# An antibody against a Bacteroidales DUF3168 protein

A tyrosine sat on a helix near the start of our target, at a spot where the heavy and light chains of the antibody met. The target was a DUF3168 domain-containing protein from Bacteroidales, and the binder was an antibody Fv. All the structures and effects on binding you will meet here were predicted by computer, and none was measured.

The target sequence: MINLLQYREYWEGVGRRVDSITEVLPVTIDEQMGKKIQSLPANSVNLFVFPPLAESDAKNVDNFKEVNKCVVFVMAKYDPQRRSSFDVLEQTQPIIDEVKSILLNDQRAGCPVMRVEVDSIDTAPETELYGRFAGWSIAFKVTSY

The starting heavy and light chains, each numbered sequentially: VH: EVQLLESGGDLIQPGGSLRLSCAASGVTISDIDMSWVRQAPGKGLEWVSIILAVGVTRYADSVKGRFTISRDNSKNTLYLQMHSLRAEDTAVYYCARAAFAYSMDVWGKGTTVTVSS VL: DIVMTQSPSFLSASVGDRVTITCRASQGVNFFLAWYQQKPGKAPKLLIQAANKLLSGVPSRFSGSGSGTEFTLTISSLQPEDFATYYCQQSYHRLLTFGQGTKVEIK

Co-folded model of the target and the binder:
Amino acid sequence: MINLLQYREYWEGVGRRVDSITEVLPVTIDEQMGKKIQSLPANSVNLFVFPPLAESDAKNVDNFKEVNKCVVFVMAKYDPQRRSSFDVLEQTQPIIDEVKSILLNDQRAGCPVMRVEVDSIDTAPETELYGRFAGWSIAFKVTSY
Amino acid sequence: EVQLLESGGDLIQPGGSLRLSCAASGVTISDIDMSWVRQAPGKGLEWVSIILAVGVTRYADSVKGRFTISRDNSKNTLYLQMHSLRAEDTAVYYCARAAFAYSMDVWGKGTTVTVSS
Amino acid sequence: DIVMTQSPSFLSASVGDRVTITCRASQGVNFFLAWYQQKPGKAPKLLIQAANKLLSGVPSRFSGSGSGTEFTLTISSLQPEDFATYYCQQSYHRLLTFGQGTKVEIK
Repeated sequence: MINLLQYREYWEGVGRRVDSITEVLPVTIDEQMGKKIQSLPANSVNLFVFPPLAESDAKNVDNFKEVNKCVVFVMAKYDPQRRSSFDVLEQTQPIIDEVKSILLNDQRAGCPVMRVEVDSIDTAPETELYGRFAGWSIAFKVTSY
Repeated sequence: EVQLLESGGDLIQPGGSLRLSCAASGVTISDIDMSWVRQAPGKGLEWVSIILAVGVTRYADSVKGRFTISRDNSKNTLYLQMHSLRAEDTAVYYCARAAFAYSMDVWGKGTTVTVSS
Repeated sequence: DIVMTQSPSFLSASVGDRVTITCRASQGVNFFLAWYQQKPGKAPKLLIQAANKLLSGVPSRFSGSGSGTEFTLTISSLQPEDFATYYCQQSYHRLLTFGQGTKVEIK
């Protein structure tokens, strides 16, 4: 399983290098986190970092490895009475593209934190997470040994 | 082997303009992140600007609004367009490839800009 | 801006000495720290990225340690070719900053 502290610290650095991202938050599903997310500033653009889910490769013990299912979200808080979620998707698309570019450049350069399976990278629109947020997710797999 | 070669450094009066070039070989500059770093005589290193493969640009506060980083992919060349030059812009200017977390793993030889009355 | 402060600014040492250079950040930079070597009249050379990861071709006598706000570069047995100026650089924030440098001179 990948080291969760290094994983969080990596994404903190990515978010701090992207000018448009105002907050980087490690996110779990609980009441305290839900309150913190709802209290984020109006018009903030946030990088949400979820803990990876590790699954074993079911091949054999001699080549044991884990596939870590990872996702990060770039989510803007917006007022649905003033803007459509599609407008927010347009606003946030360059931001997720920058985040993805950083991730890919780090992989090309030999990232010491994680080995991303580049063909596993999926980018998806997100309009229903947390209410009054819209943006994009990057899902990807990381092999660990 | 990746190689970077800067050119265009000159002696210029305050308020003048100058464009630096960085010719790259062994790499396609549209696929990588590239940066300018400068060093004033007898001083330390100062980051100036970066351009990402995706085309996003960033500038140090000391040069923002006066300097523009760009590239010509057909010539495989990075540029730094400098305007409103000041004495404190006097430095050797290096171009560099930005590797993991913007650490600069390949550097050119540098080109010298002198801003003096 | 994140201010990077190196100590000492100057260091005089003999061949074979163990040399330690400290870099302190004005705020936490996690592991986003690089070390560079620069010889007079030459471009800087990247030695270490991510606080402690040696670049290919860098001699094993160089090592890096630390995280957050305090980092060290160590040369375990100083060689004649190691007399140079050393810089740390943070990349935690989008505004990249270098330390002021540490000049290592022969005694």

That tyrosine was the target's Tyr10, touched by heavy Phe100 and light Phe31 and Phe32. Around it, the site ran from the target's Glu9 to Asp19 and from Glu98 to Val113.

## The light chain beside Tyr10

We began with light phenylalanine 32 to asparagine and light lysine 53 to leucine. The ring had rested on the target's Glu9, Tyr10 and Gly13, and the lysine on Pro112. The pair was predicted to render the binder far less potent. No reliable complex emerged. Losing a broad ring against the helix was a plausible cause, though either replacement could have contributed.

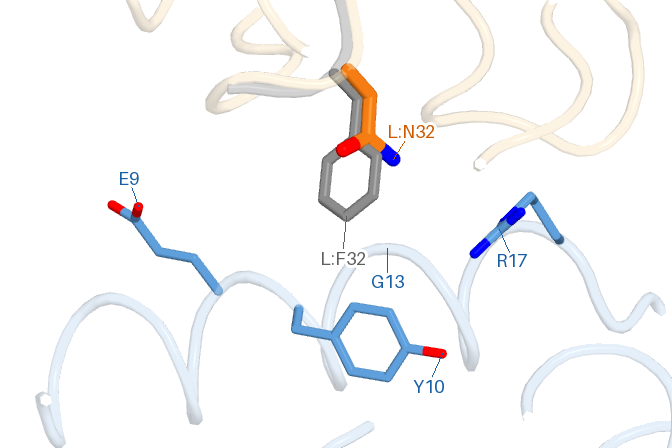
Light phenylalanine 32 to asparagine near the target's Glu9, Tyr10, Gly13 and Arg17, with the old side chain gray, the new one orange and the target blue. Dashes in these pictures mark polar contacts in a single prediction; the text counts only contacts that most of the models share.

Next came light phenylalanine 32 to leucine, with light serine 91 to arginine. The serine had made a backbone hydrogen bond to the target's Arg17. This variant was thought to leave the binder much less able to bind. Its placement was uncertain. Leucine may have covered the helix poorly, or the new arginine may have repelled Arg17.

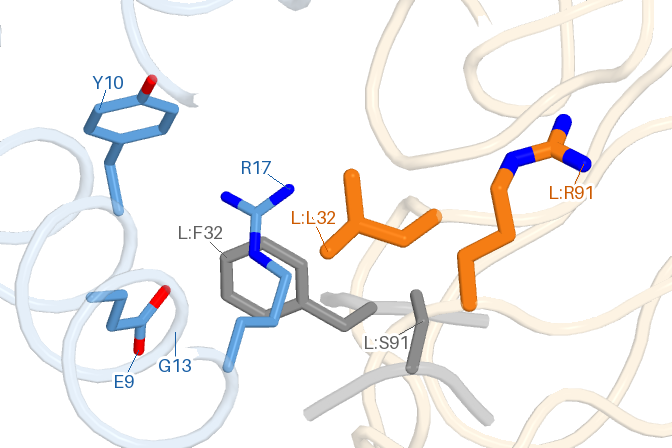
Light phenylalanine 32 to leucine and serine 91 to arginine, with the target's Glu9, Tyr10, Gly13 and Arg17.

## The heavy loops along Glu98 to Arg108

Heavy leucine 52 to arginine changed a CDR-H2 residue that lay against the target's Glu98. There was reason to expect weaker binding. The arginine formed a salt bridge with Glu98, touched Ile102 and hydrogen-bonded to the backbone of Arg17. But heavy Arg58 lost its own bridge to Glu98, and light Ser91 its bond to Arg17. In these surroundings, the newcomer seemed to displace existing interactions.

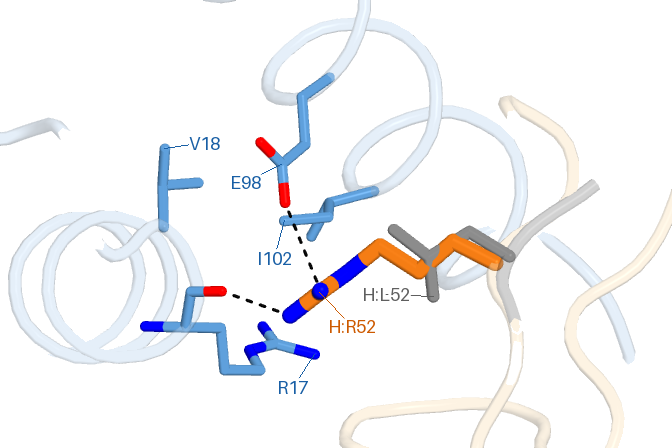
Heavy leucine 52 to arginine, with the target's Arg17, Val18, Glu98 and Ile102.

Heavy valine 54 to threonine, where the valine had touched the target's Ser101, came with light phenylalanine 32 to leucine. In the prediction, this looked like a much worse binder than the best design so far, still our starting antibody. It had no dependable pose. Threonine closely matches valine in shape, so suspicion fell on the missing ring, without proof.

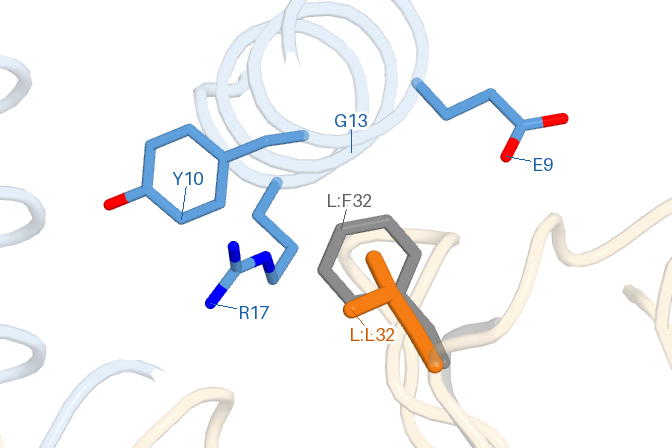
Light phenylalanine 32 to leucine, laid onto the earlier design's pose, with the target's Glu9, Tyr10, Gly13 and Arg17.

Heavy aspartate 31 to leucine removed a charge from CDR-H1, where the residue had a backbone hydrogen bond to the target's Arg108. It rendered the binder neither more nor less potent, by prediction, and was not kept. The bond survived, presumably because it did not depend on the side chain.

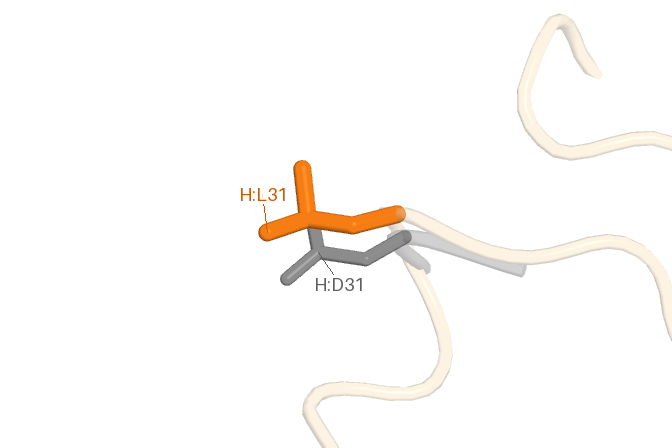
Heavy aspartate 31 to leucine, with no target residue close enough to be drawn.

## Around Arg17 and the edges of the site

Heavy tyrosine 102 to phenylalanine took the hydroxyl off a CDR-H3 ring lying against the target's Arg17. The variant was thought to be about as able to bind as before, and the tyrosine stayed. Phenylalanine still met Arg17 and also reached Ile102, which suggested that the hydroxyl had added little.

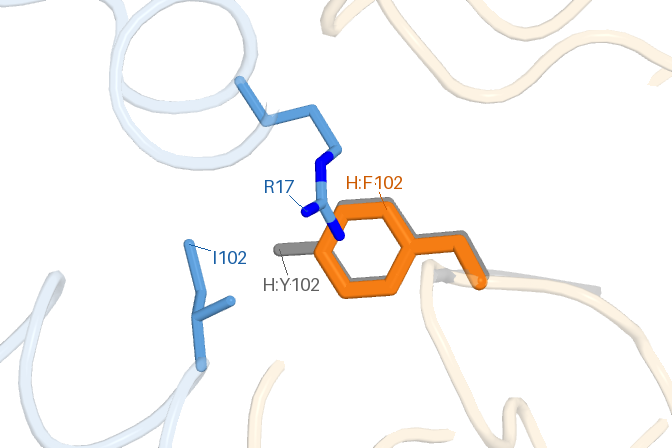
Heavy tyrosine 102 to phenylalanine, with the target's Arg17 and Ile102.

Light arginine 94 to asparagine changed a CDR-L3 residue that touched the target's Arg17 and formed a salt bridge with Asp19. We could expect binding to be neither stronger nor weaker, and the arginine remained. Asparagine hydrogen-bonded to Asp19 while several neighbouring contacts shifted. A neutral polar partner apparently served that aspartate about as well.

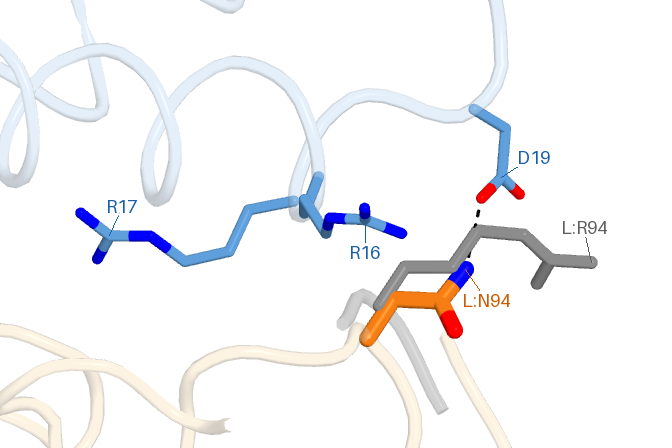
Light arginine 94 to asparagine, with the target's Arg16, Arg17 and Asp19.

Heavy aspartate 31 to glutamate lengthened the residue whose backbone met the target's Arg108. The modelled variant looked no better or worse than the best design so far, and was set aside. Once again the backbone bond persisted, and the longer acid made no salt bridge. Side-chain identity seemed to matter little here.

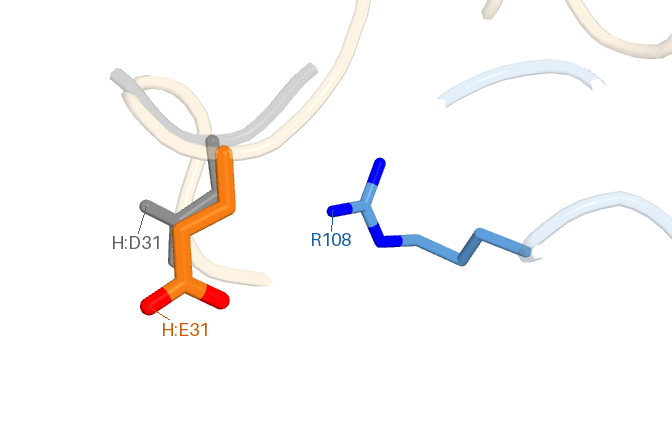
Heavy aspartate 31 to glutamate, with the target's Arg108.

Light tyrosine 92 to methionine exchanged a ring that lay over the target's Glu12, Gly13 and Arg16. This rendered the binder more potent in the prediction, and it became the best design so far. Methionine touched the same residues, so the contacts alone did not explain the gain. Perhaps its flexible chain fitted the shallow surface at Gly13 more easily.

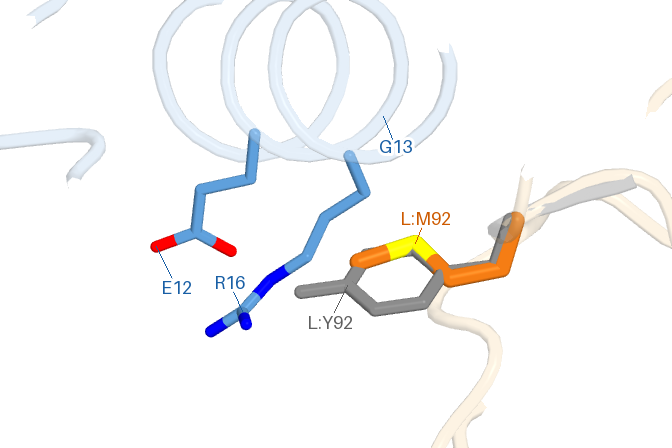
Light tyrosine 92 to methionine, with the target's Glu12, Gly13 and Arg16.

## CDR-H3 and its neighbours

On that background came heavy leucine 52 to arginine, heavy alanine 99 to glycine and heavy tyrosine 102 to aspartate. The leucine now only grazed the target's Glu98 and Ile102, the alanine brushed Asn105, Asp106 and Ala109, and the tyrosine leaned on Arg17. The variant was thought to be better able to bind, and all three replacements were carried forward.

Heavy Asp102 formed a salt bridge with the target's Arg17, and heavy Gly99 made a backbone hydrogen bond to Asn105. Heavy Arg52 touched the target's Ile102 but sat close to the like charge of Arg17. Alone, that replacement had been unfavorable. The new aspartate may have offset its charge, or the other replacements may simply have outweighed its cost.

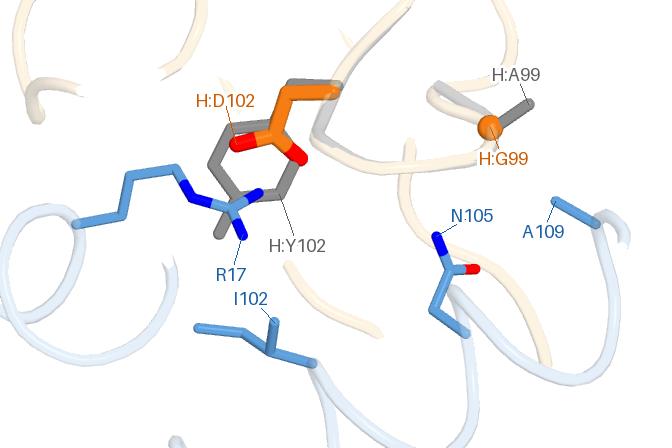
Heavy alanine 99 to glycine and tyrosine 102 to aspartate, with the target's Arg17, Ile102, Asn105 and Ala109.

Heavy alanine 101 to leucine enlarged a residue with a backbone hydrogen bond to the target's Asp106. There was reason to expect far weaker binding. Leucine kept that bond and reached Tyr10, but heavy Phe100 lost its contact with that tyrosine. The backbone bonds from heavy Gly99 to Asn105 and light Ser91 to Arg17 also disappeared. The extra bulk probably pushed its neighbours out of position.

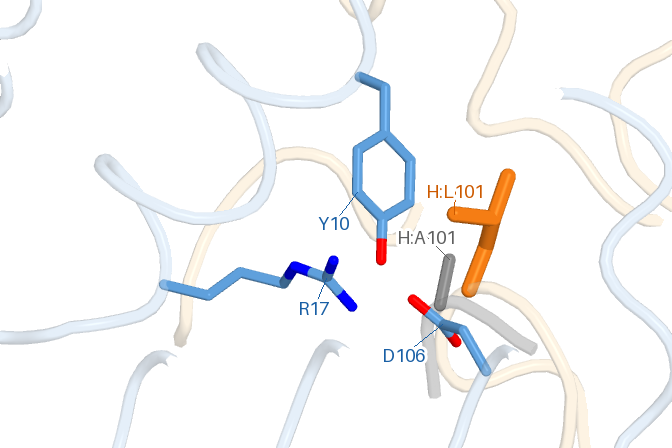
Heavy alanine 101 to leucine, with the target's Tyr10, Arg17 and Asp106.

Heavy valine 56 to histidine changed a CDR-H2 residue resting on the target's Glu98. The result looked, computationally, on a par with the best design so far, and valine stayed. Histidine lay against the same glutamate without adding a hydrogen bond, suggesting a position with room to spare.

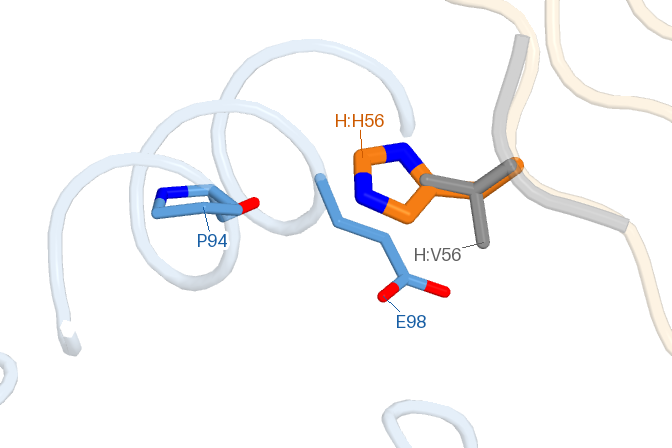
Heavy valine 56 to histidine, with the target's Pro94 and Glu98.

Then came heavy phenylalanine 100 to leucine, light phenylalanine 32 to leucine and light arginine 94 to glycine. The heavy ring had nestled among the target's Tyr10, Asp106, Cys111 and Pro112, and the light ring against Glu9, Tyr10 and Gly13. The arginine had bridged to Asp19 and shared a backbone bond with Arg16. Together these were predicted to render the binder far less potent. No trustworthy arrangement was found. Removing both rings from Tyr10 was a likely cause, although the glycine could also have loosened CDR-L3.

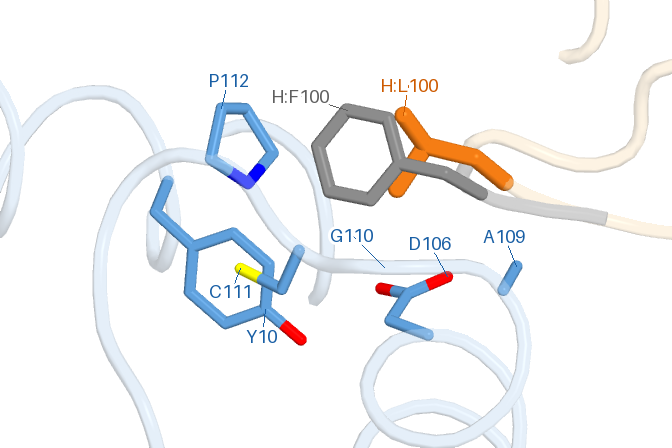
Heavy phenylalanine 100 to leucine, with the target's Tyr10, Asp106, Ala109, Gly110, Cys111 and Pro112.

## Charged residues at the rim

Heavy alanine 98 to glycine came with light asparagine 30 to histidine. The alanine had a backbone bond to the target's Asn105, while the asparagine touched Glu9 and hydrogen-bonded to Glu12. This variant was thought to leave the binder better able to bind, and it became the best design so far.

Light His30 hydrogen-bonded to both glutamates, and the heavy Gly98 backbone engaged both Asn105 and Arg108. Heavy Arg97 now lay against Arg108 despite their like charges, while heavy Asp31 and Asp33 each gave up a hydrogen bond. A more pliable loop, a better partner for the acids, or both could have accounted for the gain.

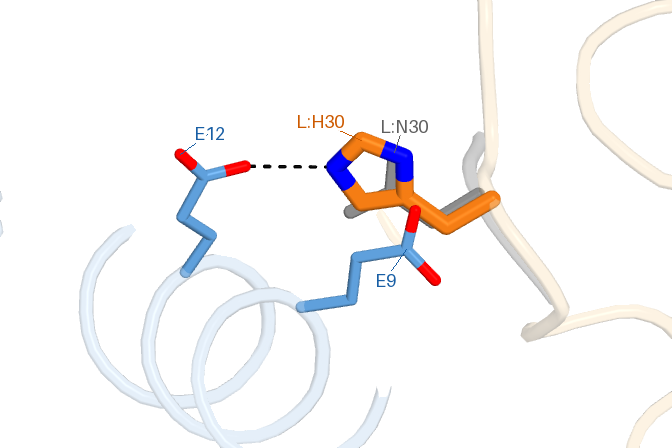
Light asparagine 30 to histidine, with the target's Glu9 and Glu12.

Heavy valine 56 to arginine put a positive charge where valine had touched the target's Glu98. Binding was expected to be neither stronger nor weaker, so valine remained. Heavy Arg56 and Arg52 both formed salt bridges with Glu98. Such bridges may gain little when water competes for the charges.

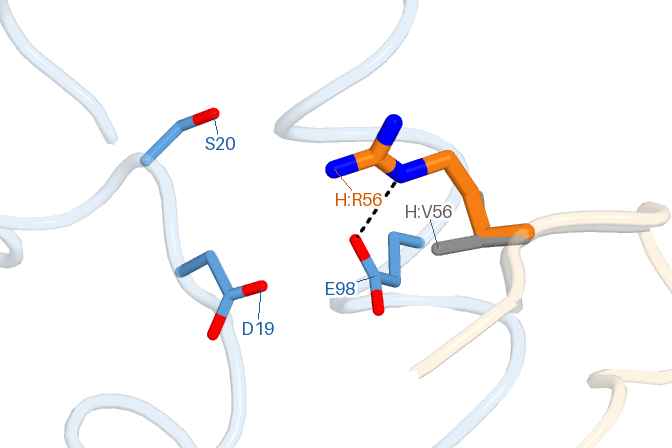
Heavy valine 56 to arginine, with the target's Asp19, Ser20 and Glu98.

Heavy arginine 97 to aspartate was paired with heavy phenylalanine 100 to tyrosine. The arginine had lain against the target's Arg108, and the ring among Tyr10, Asp106, Cys111 and Pro112. As modelled, this looked like a far worse binder than the best design so far. The aspartate found no lasting partner, and the tyrosine kept the ring's contacts. Heavy Gly98 lost its bonds to Asn105 and Arg108, and light His30 its bond to Glu9. The arginine may have supported the loop's shape, or the added hydroxyl may have fitted poorly.

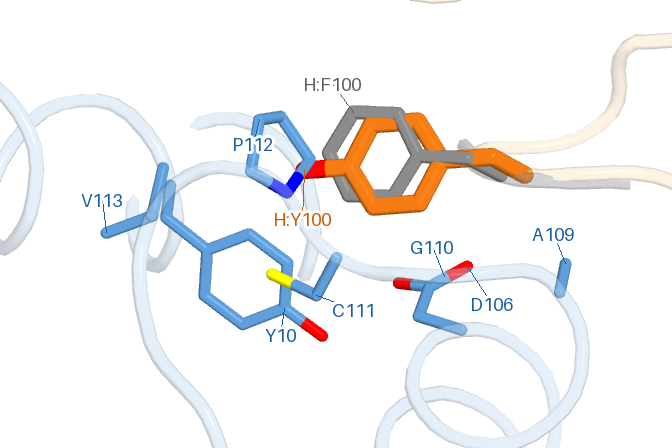
Heavy phenylalanine 100 to tyrosine, with the target's Tyr10, Asp106, Ala109, Gly110, Cys111, Pro112 and Val113.

## What the target asked of a binder

The best design overall carried heavy Arg52, Gly98, Gly99 and Asp102, with light His30 and Met92. It was predicted to bind far better than the starting antibody, with a confidently modelled interface.

Its sequence: VH: EVQLLESGGDLIQPGGSLRLSCAASGVTISDIDMSWVRQAPGKGLEWVSIIRAVGVTRYADSVKGRFTISRDNSKNTLYLQMHSLRAEDTAVYYCARGGFADSMDVWGKGTTVTVSS VL: DIVMTQSPSFLSASVGDRVTITCRASQGVHFFLAWYQQKPGKAPKLLIQAANKLLSGVPSRFSGSGSGTEFTLTISSLQPEDFATYYCQQSMHRLLTFGQGTKVEIK

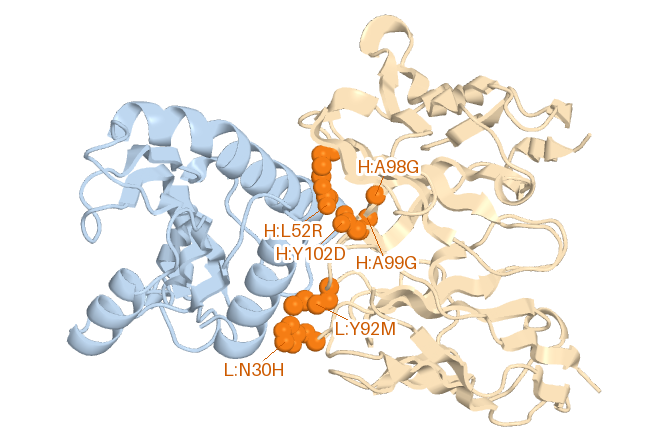
The whole final complex, with the target pale blue, the binder pale orange and the side chains that differ from the start as orange spheres.

The predictions favored phenylalanines at heavy 100 and light 32, around the target's Tyr10. Every variant that changed either fared far worse, although neither was changed alone. They also favored small residues at heavy 98, 99 and 101, whose backbones met the target's Asn105, Asp106 and Arg108.

Methionine was preferred at light 92, over the target's Gly13. An acid at heavy 102 facing Arg17, and a histidine at light 30 facing Glu9 and Glu12, each belonged to a favorable combination. Heavy 31, heavy 56 and light 94 tolerated the single replacements tried.

The predictions argued against bulk at heavy 101, against arginine at heavy 52 on its own, and against giving up the phenylalanines. They also cautioned against assuming that a new salt bridge to the target's Glu98 would be enough to strengthen binding.